The target was a transcriptional regulator from Pedobacter, possibly a single domain of it.

Target sequence: MTNHIGQNIRSLRKKQNWSQEKVAKGLEISIPAYSKIETGITDINIDRLHQIAAFFNVSVVDILIDEQAGSKSQEQGMITELKAKLAKREEEYIQLQAKIIDLYEKLKKI

Starting nanobody, numbered sequentially along the chain: QVQLVESGGGLVQAGGSLRLSCTASGRTFSIHLMAWFRQAPGKEREFLATVRWYSGVTYYMDSVKGRFTISRDKGKNTVYLQMDSLKPEDTAVYYCTAAKPGSFELGYWGQGTQVTVSS

The two are predicted to dock like this:
């Protein structure tokens, strides 16, 4: 999954005729860190994925789509599945983050 | 580097409603999660609710679930706390906060806004 995600991000950048430097600056990360995202060396967490999508003014699904899916029917099925997975992942993250927030703030007062 | 400014606090009668706002400025692109806390005199700071910035998914502590609603407007860099059915026990300073990039740590805090609920 991470390999084609990086390739999709590279394609979005090249479509705009932008340098890696321009995108790295916009995301507030180093050029090497951005380059590793495009090559698939670095996994992208969900928050970074949202930030990248916002920077390119596309949806997260546009970045996640497997370009090997050729038919409209297969593409719609994959979009539906990706949306469900994203919603589940977002719910899991906020449950964990809320518990960590609550515990961390209580511990700081000791 | 994010600055947070709360507004909308004030005096309200029990049973009333109040809407707090928190506007972010600075490096707001990196915001991914915002939250509301409150602190009543002589009490520990209490976590109330949080929202994931990009998705809008929310979480509420049981103490405010059903009475308070957190929301956000990405275009205005603003998070809201709608507070309904207010009780004198809700009297506190309310704080807006945001997580540091890539972290659960709440590194950015507003100065707070006073909410006073009279009986």
């Amino acid at each position: 999954m991470t390999n084609h995600i990086g390739q999709n991000i590279r394609s979005l950048r090249k479509k705009q005729n932008w340098s890696q430097e321009k995108v790295a600056k916009g995301l507030e990360i180093s050029i090497p860190a951005y380059s590793k995202i495009e090559t698939g060396i670095t996994d992208i967490n969900i928050d970074r994925l949202h930030q990248i999508a916002a920077f390119f003014n596309v949806s997260v699904v546009d970045i996640l789509i497997d370009e090997q899916a050729g038919s409209k029917s297969q593409e719609q099925g994959m979009i539906t599945e990706l949306k469900a997975k994203l919603a589940k992942r977002e719910e899991e993250y906020i449950q964990l983050q809320a518990k960590i927030i609550d515990l961390y703030e209580k511990l700081k007062k000791i | 580097q994010v600055q947070l400014v709360e507004s909308g606090g004030g005096l309200v009668q029990a049973g009333g409603s109040l809407r707090l706002s928190c506007t972010a400025s600075g490096r707001t692109f990196s915001i991914h999660l915002m939250a509301w806390f409150r602190q009543a005199p002589g009490k520990e700071r209490e976590f109330l609710a949080t929202v994931r910035w990009y998705s809008g998914v929310t979480y509420y502590m049981d103490s405010v679930k059903g009475r308070f609603t957190i929301s956000r407007d990405k275009g205005k860099n603003t998070v809201y706390l709608q507070m309904d059915s207010l009780k004198p026990e809700d009297t506190a300073v309310y704080y807006c906060t945001a997580a540091k990039p890539g972290s659960f740590e709440l590194g950015y805090w507003g100065q707070g806004t006073q909410v006073t609920v009279s009986s």

All structures and changes in binding described here were computed, and none was measured.

Trial 1 introduced T50N and S55R into CDR2 of the starting design, the first baseline, and ranked far lower. Binder T50 had rested against target I94, and S55 had hydrogen-bonded to target E90. Arginine might complement that acid but needs much more room than serine. The variant could not be placed reliably, leaving the cause open.

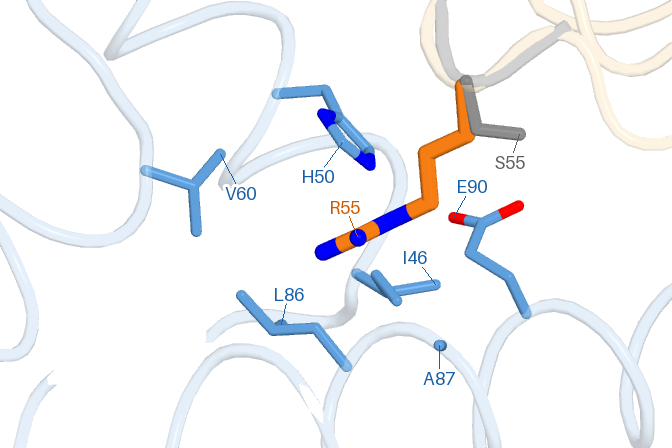
S55R near target H50 and E90, with the variant overlaid on the earlier pose (old side chain gray, new orange, target residues blue). In every panel, a dashed line is a polar contact in that particular model; some don't hold up in repeat predictions, and the text doesn't count them.

Trial 2 combined R27Y in CDR1 with E105N and G107D in CDR3, and gave a predicted gain. Y27 kept the arginine's contact with target E28 and added a hydrogen bond to the target G26 backbone. Binder positions 105 and 107 made no lasting contact, but nearby G102 gained a backbone hydrogen bond to target D47. Credit could not be divided, and all three mutations entered the baseline.

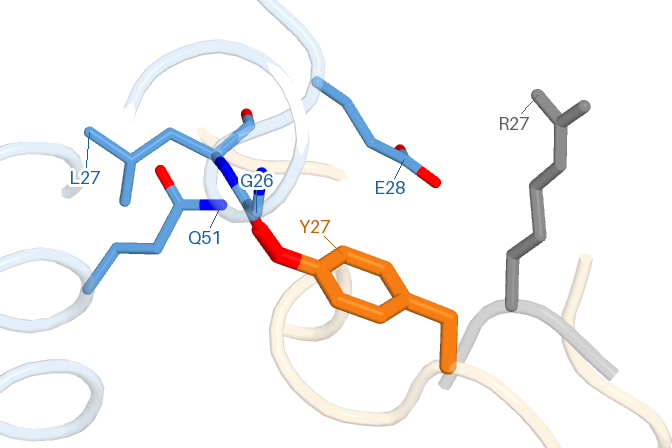
R27Y beside target G26, L27, E28 and Q51.

In trial 3, F29L and S30N in CDR1 raised computed binding. Leucine kept the phenylalanine's hydrophobic contact with target A54 and F55, though a backbone hydrogen bond to target Q51 disappeared. Asparagine, longer than serine, hydrogen-bonded to the previously grazed target E28, which may have helped. Both were carried forward.

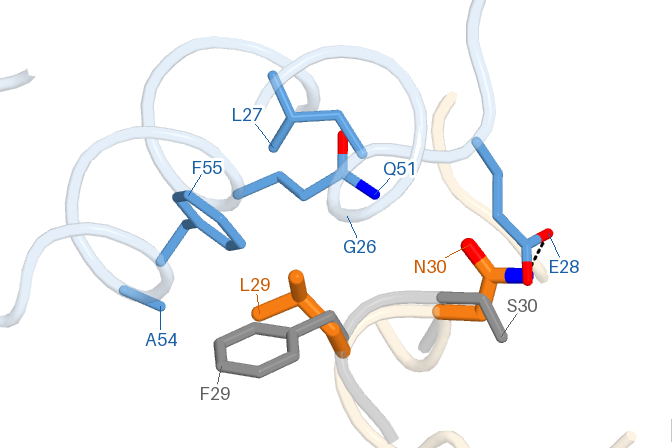
F29L and S30N near target E28, Q51, A54 and F55.

Trial 4, with V51W and R52E in CDR2 and G102L in CDR3, came out far behind in the prediction. Binder R52 had formed salt bridges with target D47 and E90, hydrogen-bonded to Q97 and lain against Y93 and I94. Glutamate kept only the Y93 contact and brought negative charge to an acidic site, a likely penalty. Binder position 102 lost its bond to target D47, while W51 remained peripheral.

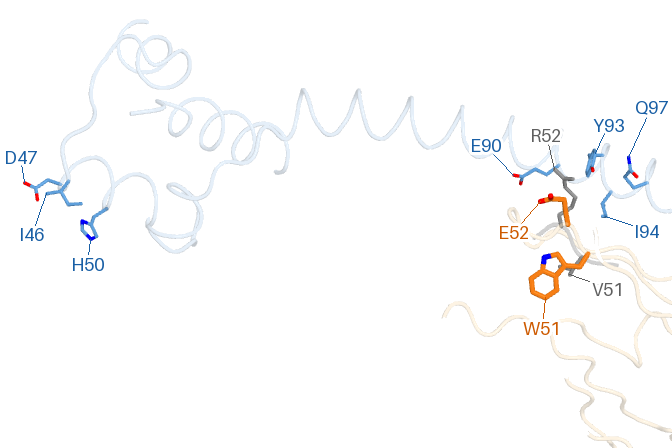
R52E and V51W near target D47, E90, Y93, I94 and Q97.

L29F and R52T produced a large predicted loss in trial 5, with no dependable placement of the binder. Phenylalanine at binder position 29 had been accommodated earlier, so suspicion fell mainly on threonine, which lacks the length and charge to bridge target D47 and E90.

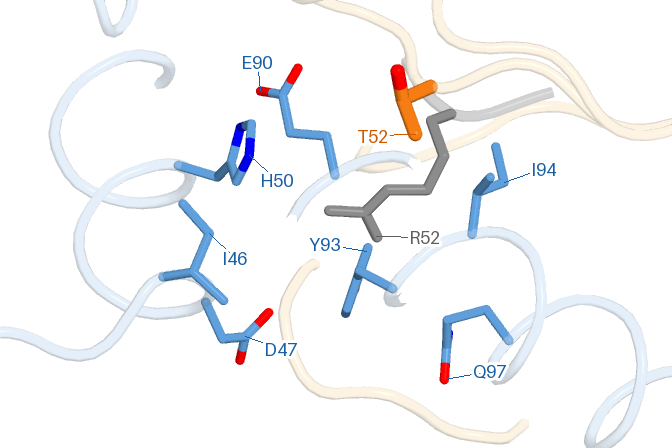
R52T near target D47, E90, Y93 and Q97.

Trial 6 made L29F, N30S and G102S, and ranked far worse. F29 still met target A54 and F55, but S30 gave up the hydrogen bond to target E28, and S102 lost the one to target D47. Besides undoing trial 3, the variant replaced a glycine, whose backbone freedom may have mattered to CDR3.

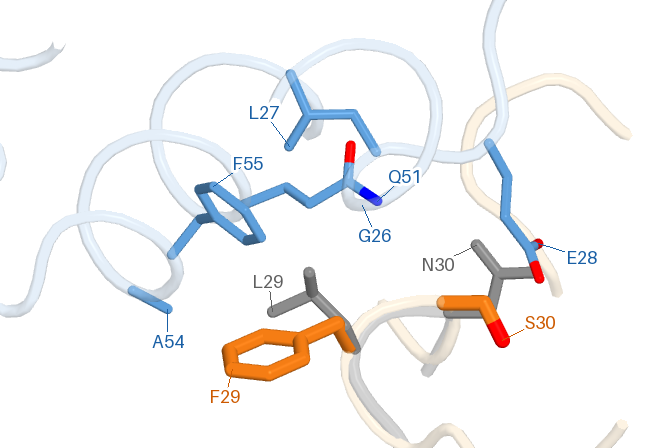
L29F and N30S near target E28, Q51, A54 and F55.

Computed binding fell sharply in trial 7 with H32Y and G102L. Binder H32, in CDR1, had lain against target D47, H50 and Q51 and hydrogen-bonded to the D47 backbone. Both mutations added bulk around that aspartate, so crowding was plausible, but the modelled arrangement was too uncertain to show it.

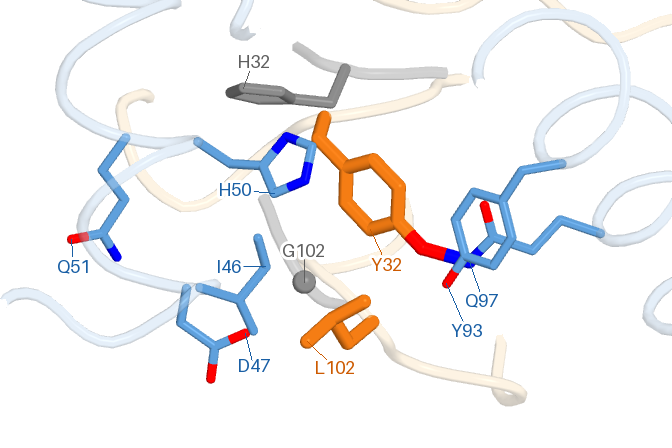
H32Y and G102L around target D47, H50 and Q51.

Trial 8 paired H32Y with T50V and Y59V in CDR2 and ranked much lower. The valines preserved the contacts with target I94 and, for V59, target Q95 and A98. Y32 hydrogen-bonded to target Q97 but left H50, Q51 and the D47 backbone, and binder G102 also lost its bond to D47. The larger ring may have fitted poorly here.

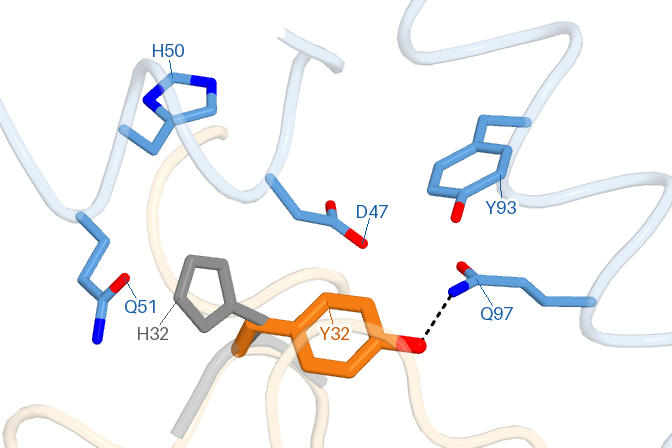
H32Y near target D47, H50, Q51 and Q97.

Y27R and Y59F gave a predicted loss in trial 9. F59 retained the tyrosine's contacts with target I94, Q95 and A98. R27 formed a salt bridge with target E28 but lost the bond to the G26 backbone, and binder L29 came away from target A54 and F55. The new charge pair apparently did not compensate for a looser CDR1.

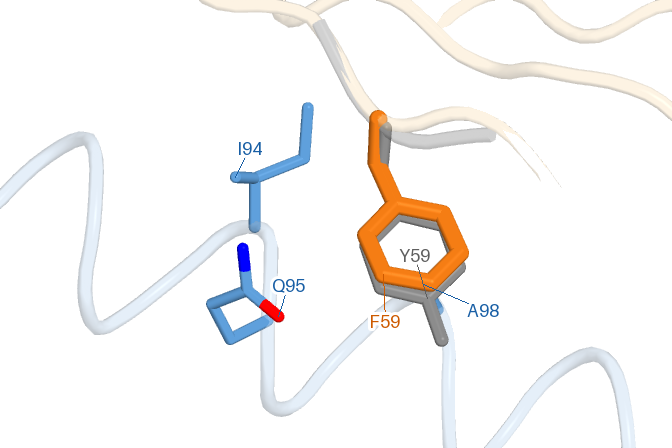
Y59F against target I94, Q95 and A98.

Trial 10 placed P101R and F104W in CDR3 and came out far behind in the prediction. Binder R101 reached target D47 and hydrogen-bonded to N45, but sat close to the likewise positive R48. Binder W104 kept target Y93, Q97 and I100 while losing L96, and binder G102 lost its bond to target D47. Repulsion or ring size could have contributed.

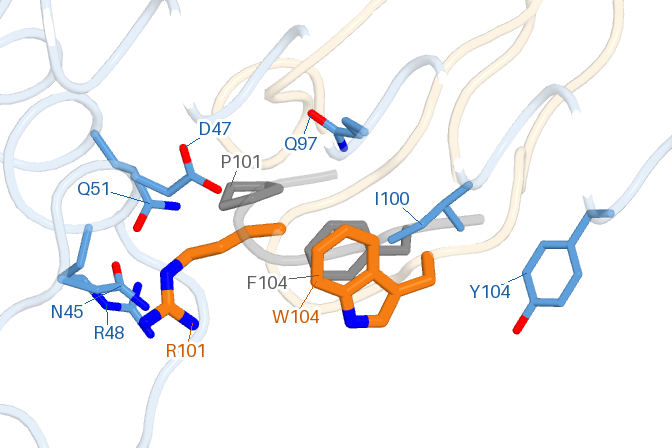
P101R and F104W near target N45, D47, R48, Q97 and I100.

In trial 11, Y27R and F104I ranked far lower. Binder F104 had covered target Y93, L96, Q97 and I100, whereas isoleucine only brushed I100, suggesting that hydrophobicity without the ring's reach was insufficient. R27 held no lasting contact, and binder L29 and H32 also lost interactions.

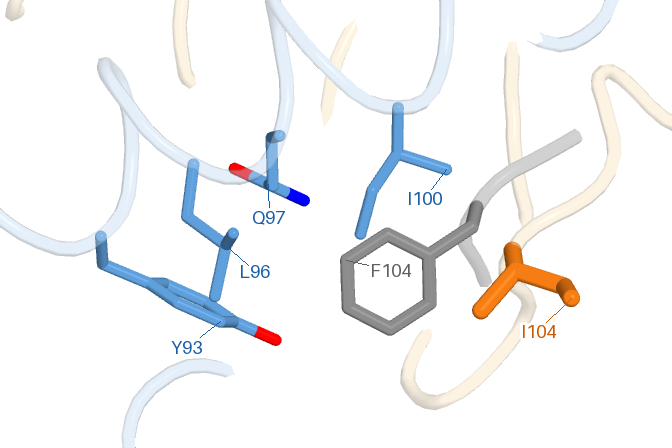
F104I near target Y93, L96, Q97 and I100.

Computed binding went down in trial 12 with L29P in CDR1 and V57I in CDR2. I57 added target E90 to the valine's contacts with E91 and I94. Proline, short and rigid, lost target A54 and F55 and only skimmed Q51, the likelier source of the decline.

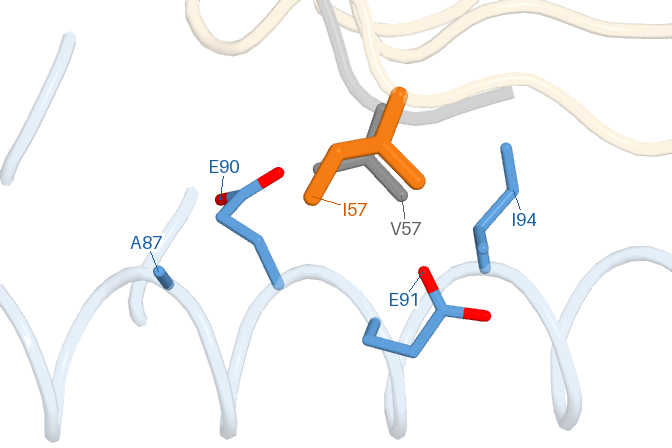
V57I beside target E90, E91 and I94.

Trial 13, with N30S and N105I, ranked about level with the baseline and was not adopted. S30 lost the hydrogen bond to target E28, while binder I105 gained contact with target Y104. Either the effects cancelled or neither mattered much.

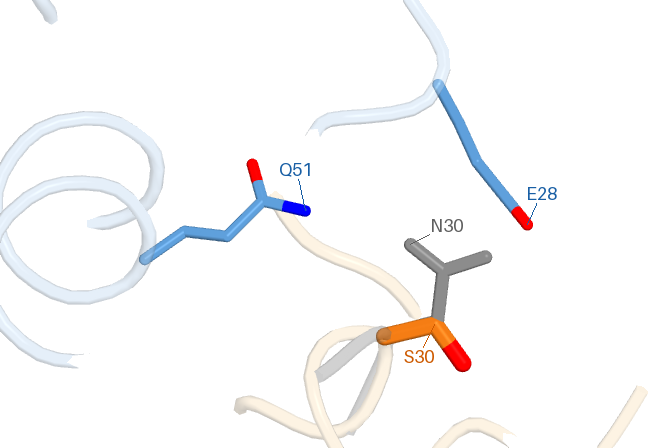
N30S near target E28 and Q51.

L29I, N30D and Y59K brought a large predicted loss in trial 14, and no binding geometry could be trusted. In the baseline pose, binder D30 would face the negative target E28, and K59 would replace an aromatic ring with a charged chain over target I94 and A98. Isoleucine also changed the branching beside target A54 and F55.

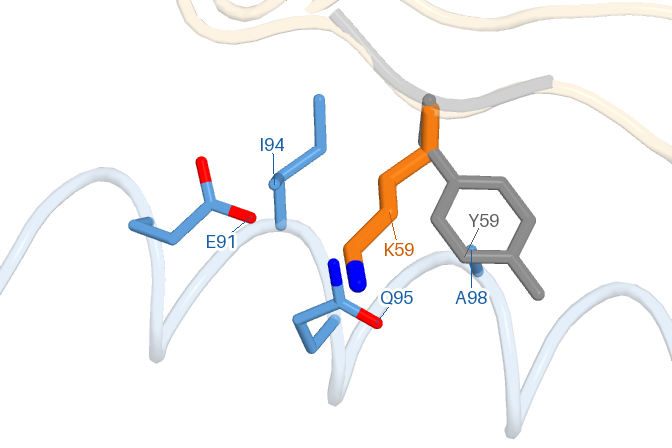
Y59K near target I94, Q95 and A98, with the variant overlaid on the earlier pose.

Trial 15 introduced R52H and F104Q and ranked far worse. H52 hydrogen-bonded to target D47 and stayed against Y93 and I94, but lacked the salt bridges and the bond to Q97. Polar Q104 left the largely hydrophobic target patch that phenylalanine had covered. Both losses probably counted.

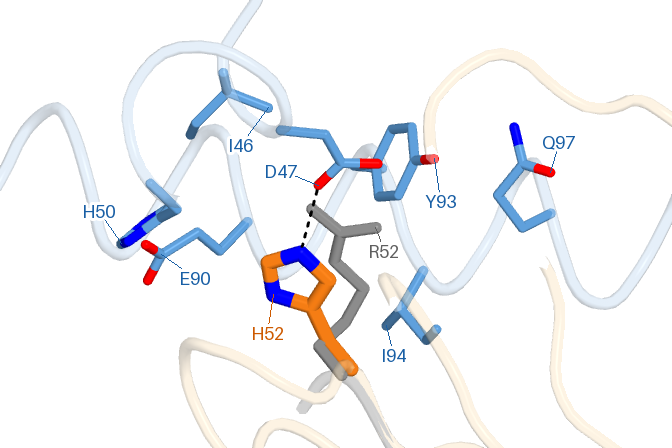
R52H near target D47, E90, Y93, I94 and Q97.

With P101E and G102R in CDR3, computed binding dropped steeply in trial 16. The mutations put an acid near target D47 and a long side chain in place of the glycine that had bonded to it. Either might have been disruptive, but the complex was too poorly defined to tell.

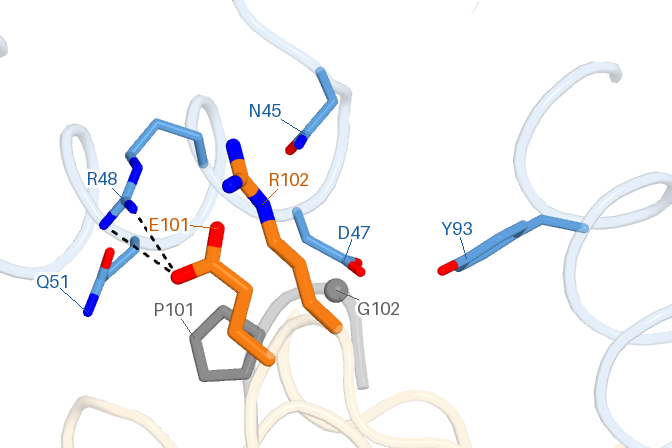
P101E and G102R near target D47, R48 and Q51.

Trial 17 made P101I and S103P in the same loop and came out ahead in the prediction. Where proline had only grazed the target, binder I101 lay against D47, R48 and Q51, adding contact without charge. P103 made no lasting contact but may have stiffened the loop. Binder N30 gained a hydrogen bond to target Q51, while binder H32 and G102 lost theirs to D47, so those bonds were evidently dispensable here. Both mutations joined the baseline.

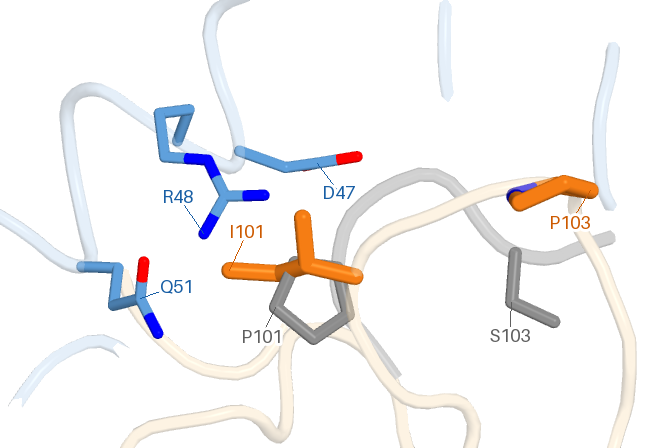
P101I and S103P near target D47, R48 and Q51.

Y27N, L33N and F104H ranked far lower in trial 18, and the binder shifted on the target. N27 lost the tyrosine's contacts with target G26, E28 and Q51, and N33 moved from target Q97 to V61. Binder H104 left target Q97, I100 and I101 and merely brushed N57. These more polar residues apparently could not hold the earlier pose.

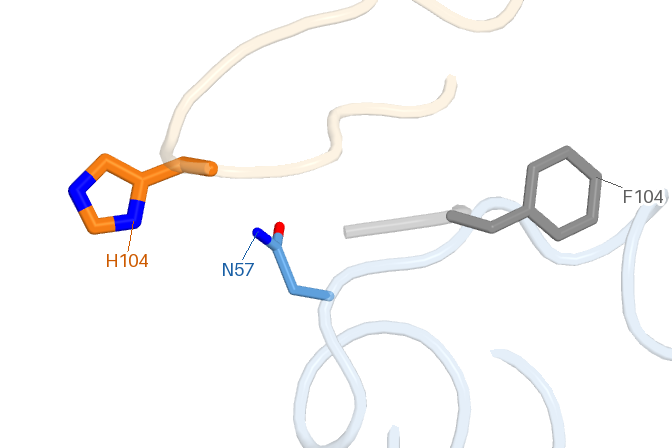
F104H near target N57, with the old binder overlaid on the new pose.

Trial 19 combined T50Y, R52Y and I101Y and gave a large predicted loss, without a credible pose. The tyrosines removed the binder's salt bridges to target D47 and E90 and added bulk near target I94 and R48. Their separate effects remained unknown.

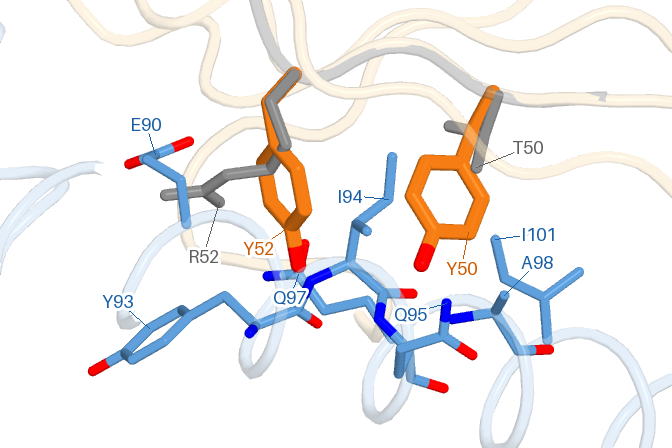
T50Y and R52Y near target E90, Y93, I94 and Q97, with the variant overlaid on the earlier pose.

The best design came from trial 17 and carried R27Y, F29L, S30N, P101I, S103P, E105N and G107D. It ranked far higher than the start, with moderate confidence in its predicted interface.

Final sequence: QVQLVESGGGLVQAGGSLRLSCTASGYTLNIHLMAWFRQAPGKEREFLATVRWYSGVTYYMDSVKGRFTISRDKGKNTVYLQMDSLKPEDTAVYYCTAAKIGPFNLDYWGQGTQVTVSS

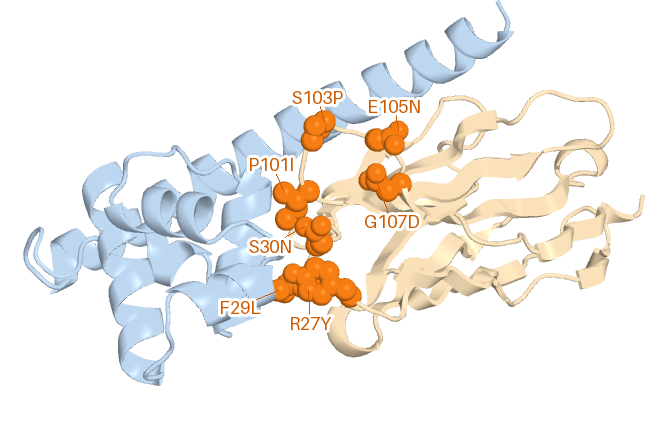
The final complex, with the target pale blue, the binder pale orange and side chains that differ from the start as orange spheres.

The predictions favor a mostly helical site held by arginine at binder position 52, bridging target D47 and E90, and phenylalanine at binder position 104, against target Q97, I100 and I101. Around these, the preferred binder has Y27 by target G26 and E28, L29 on target A54 and F55, N30 near target Q51, a compact H32 by target D47, and an uncharged I101 over target D47, R48 and Q51. Binder T50, V57 and Y59 cover target I94, and S55 bonds to target E90. In the framework, F37 and F47 meet target I101, while R45 pairs with target E105.

The predictions argue against replacing binder R52, F104 or G102, and against tyrosine at binder position 32, proline at 29 or a charge at 101. Because every trial changed several residues, these preferences are inferences, best supported where different substitutions repeatedly accompanied a predicted loss.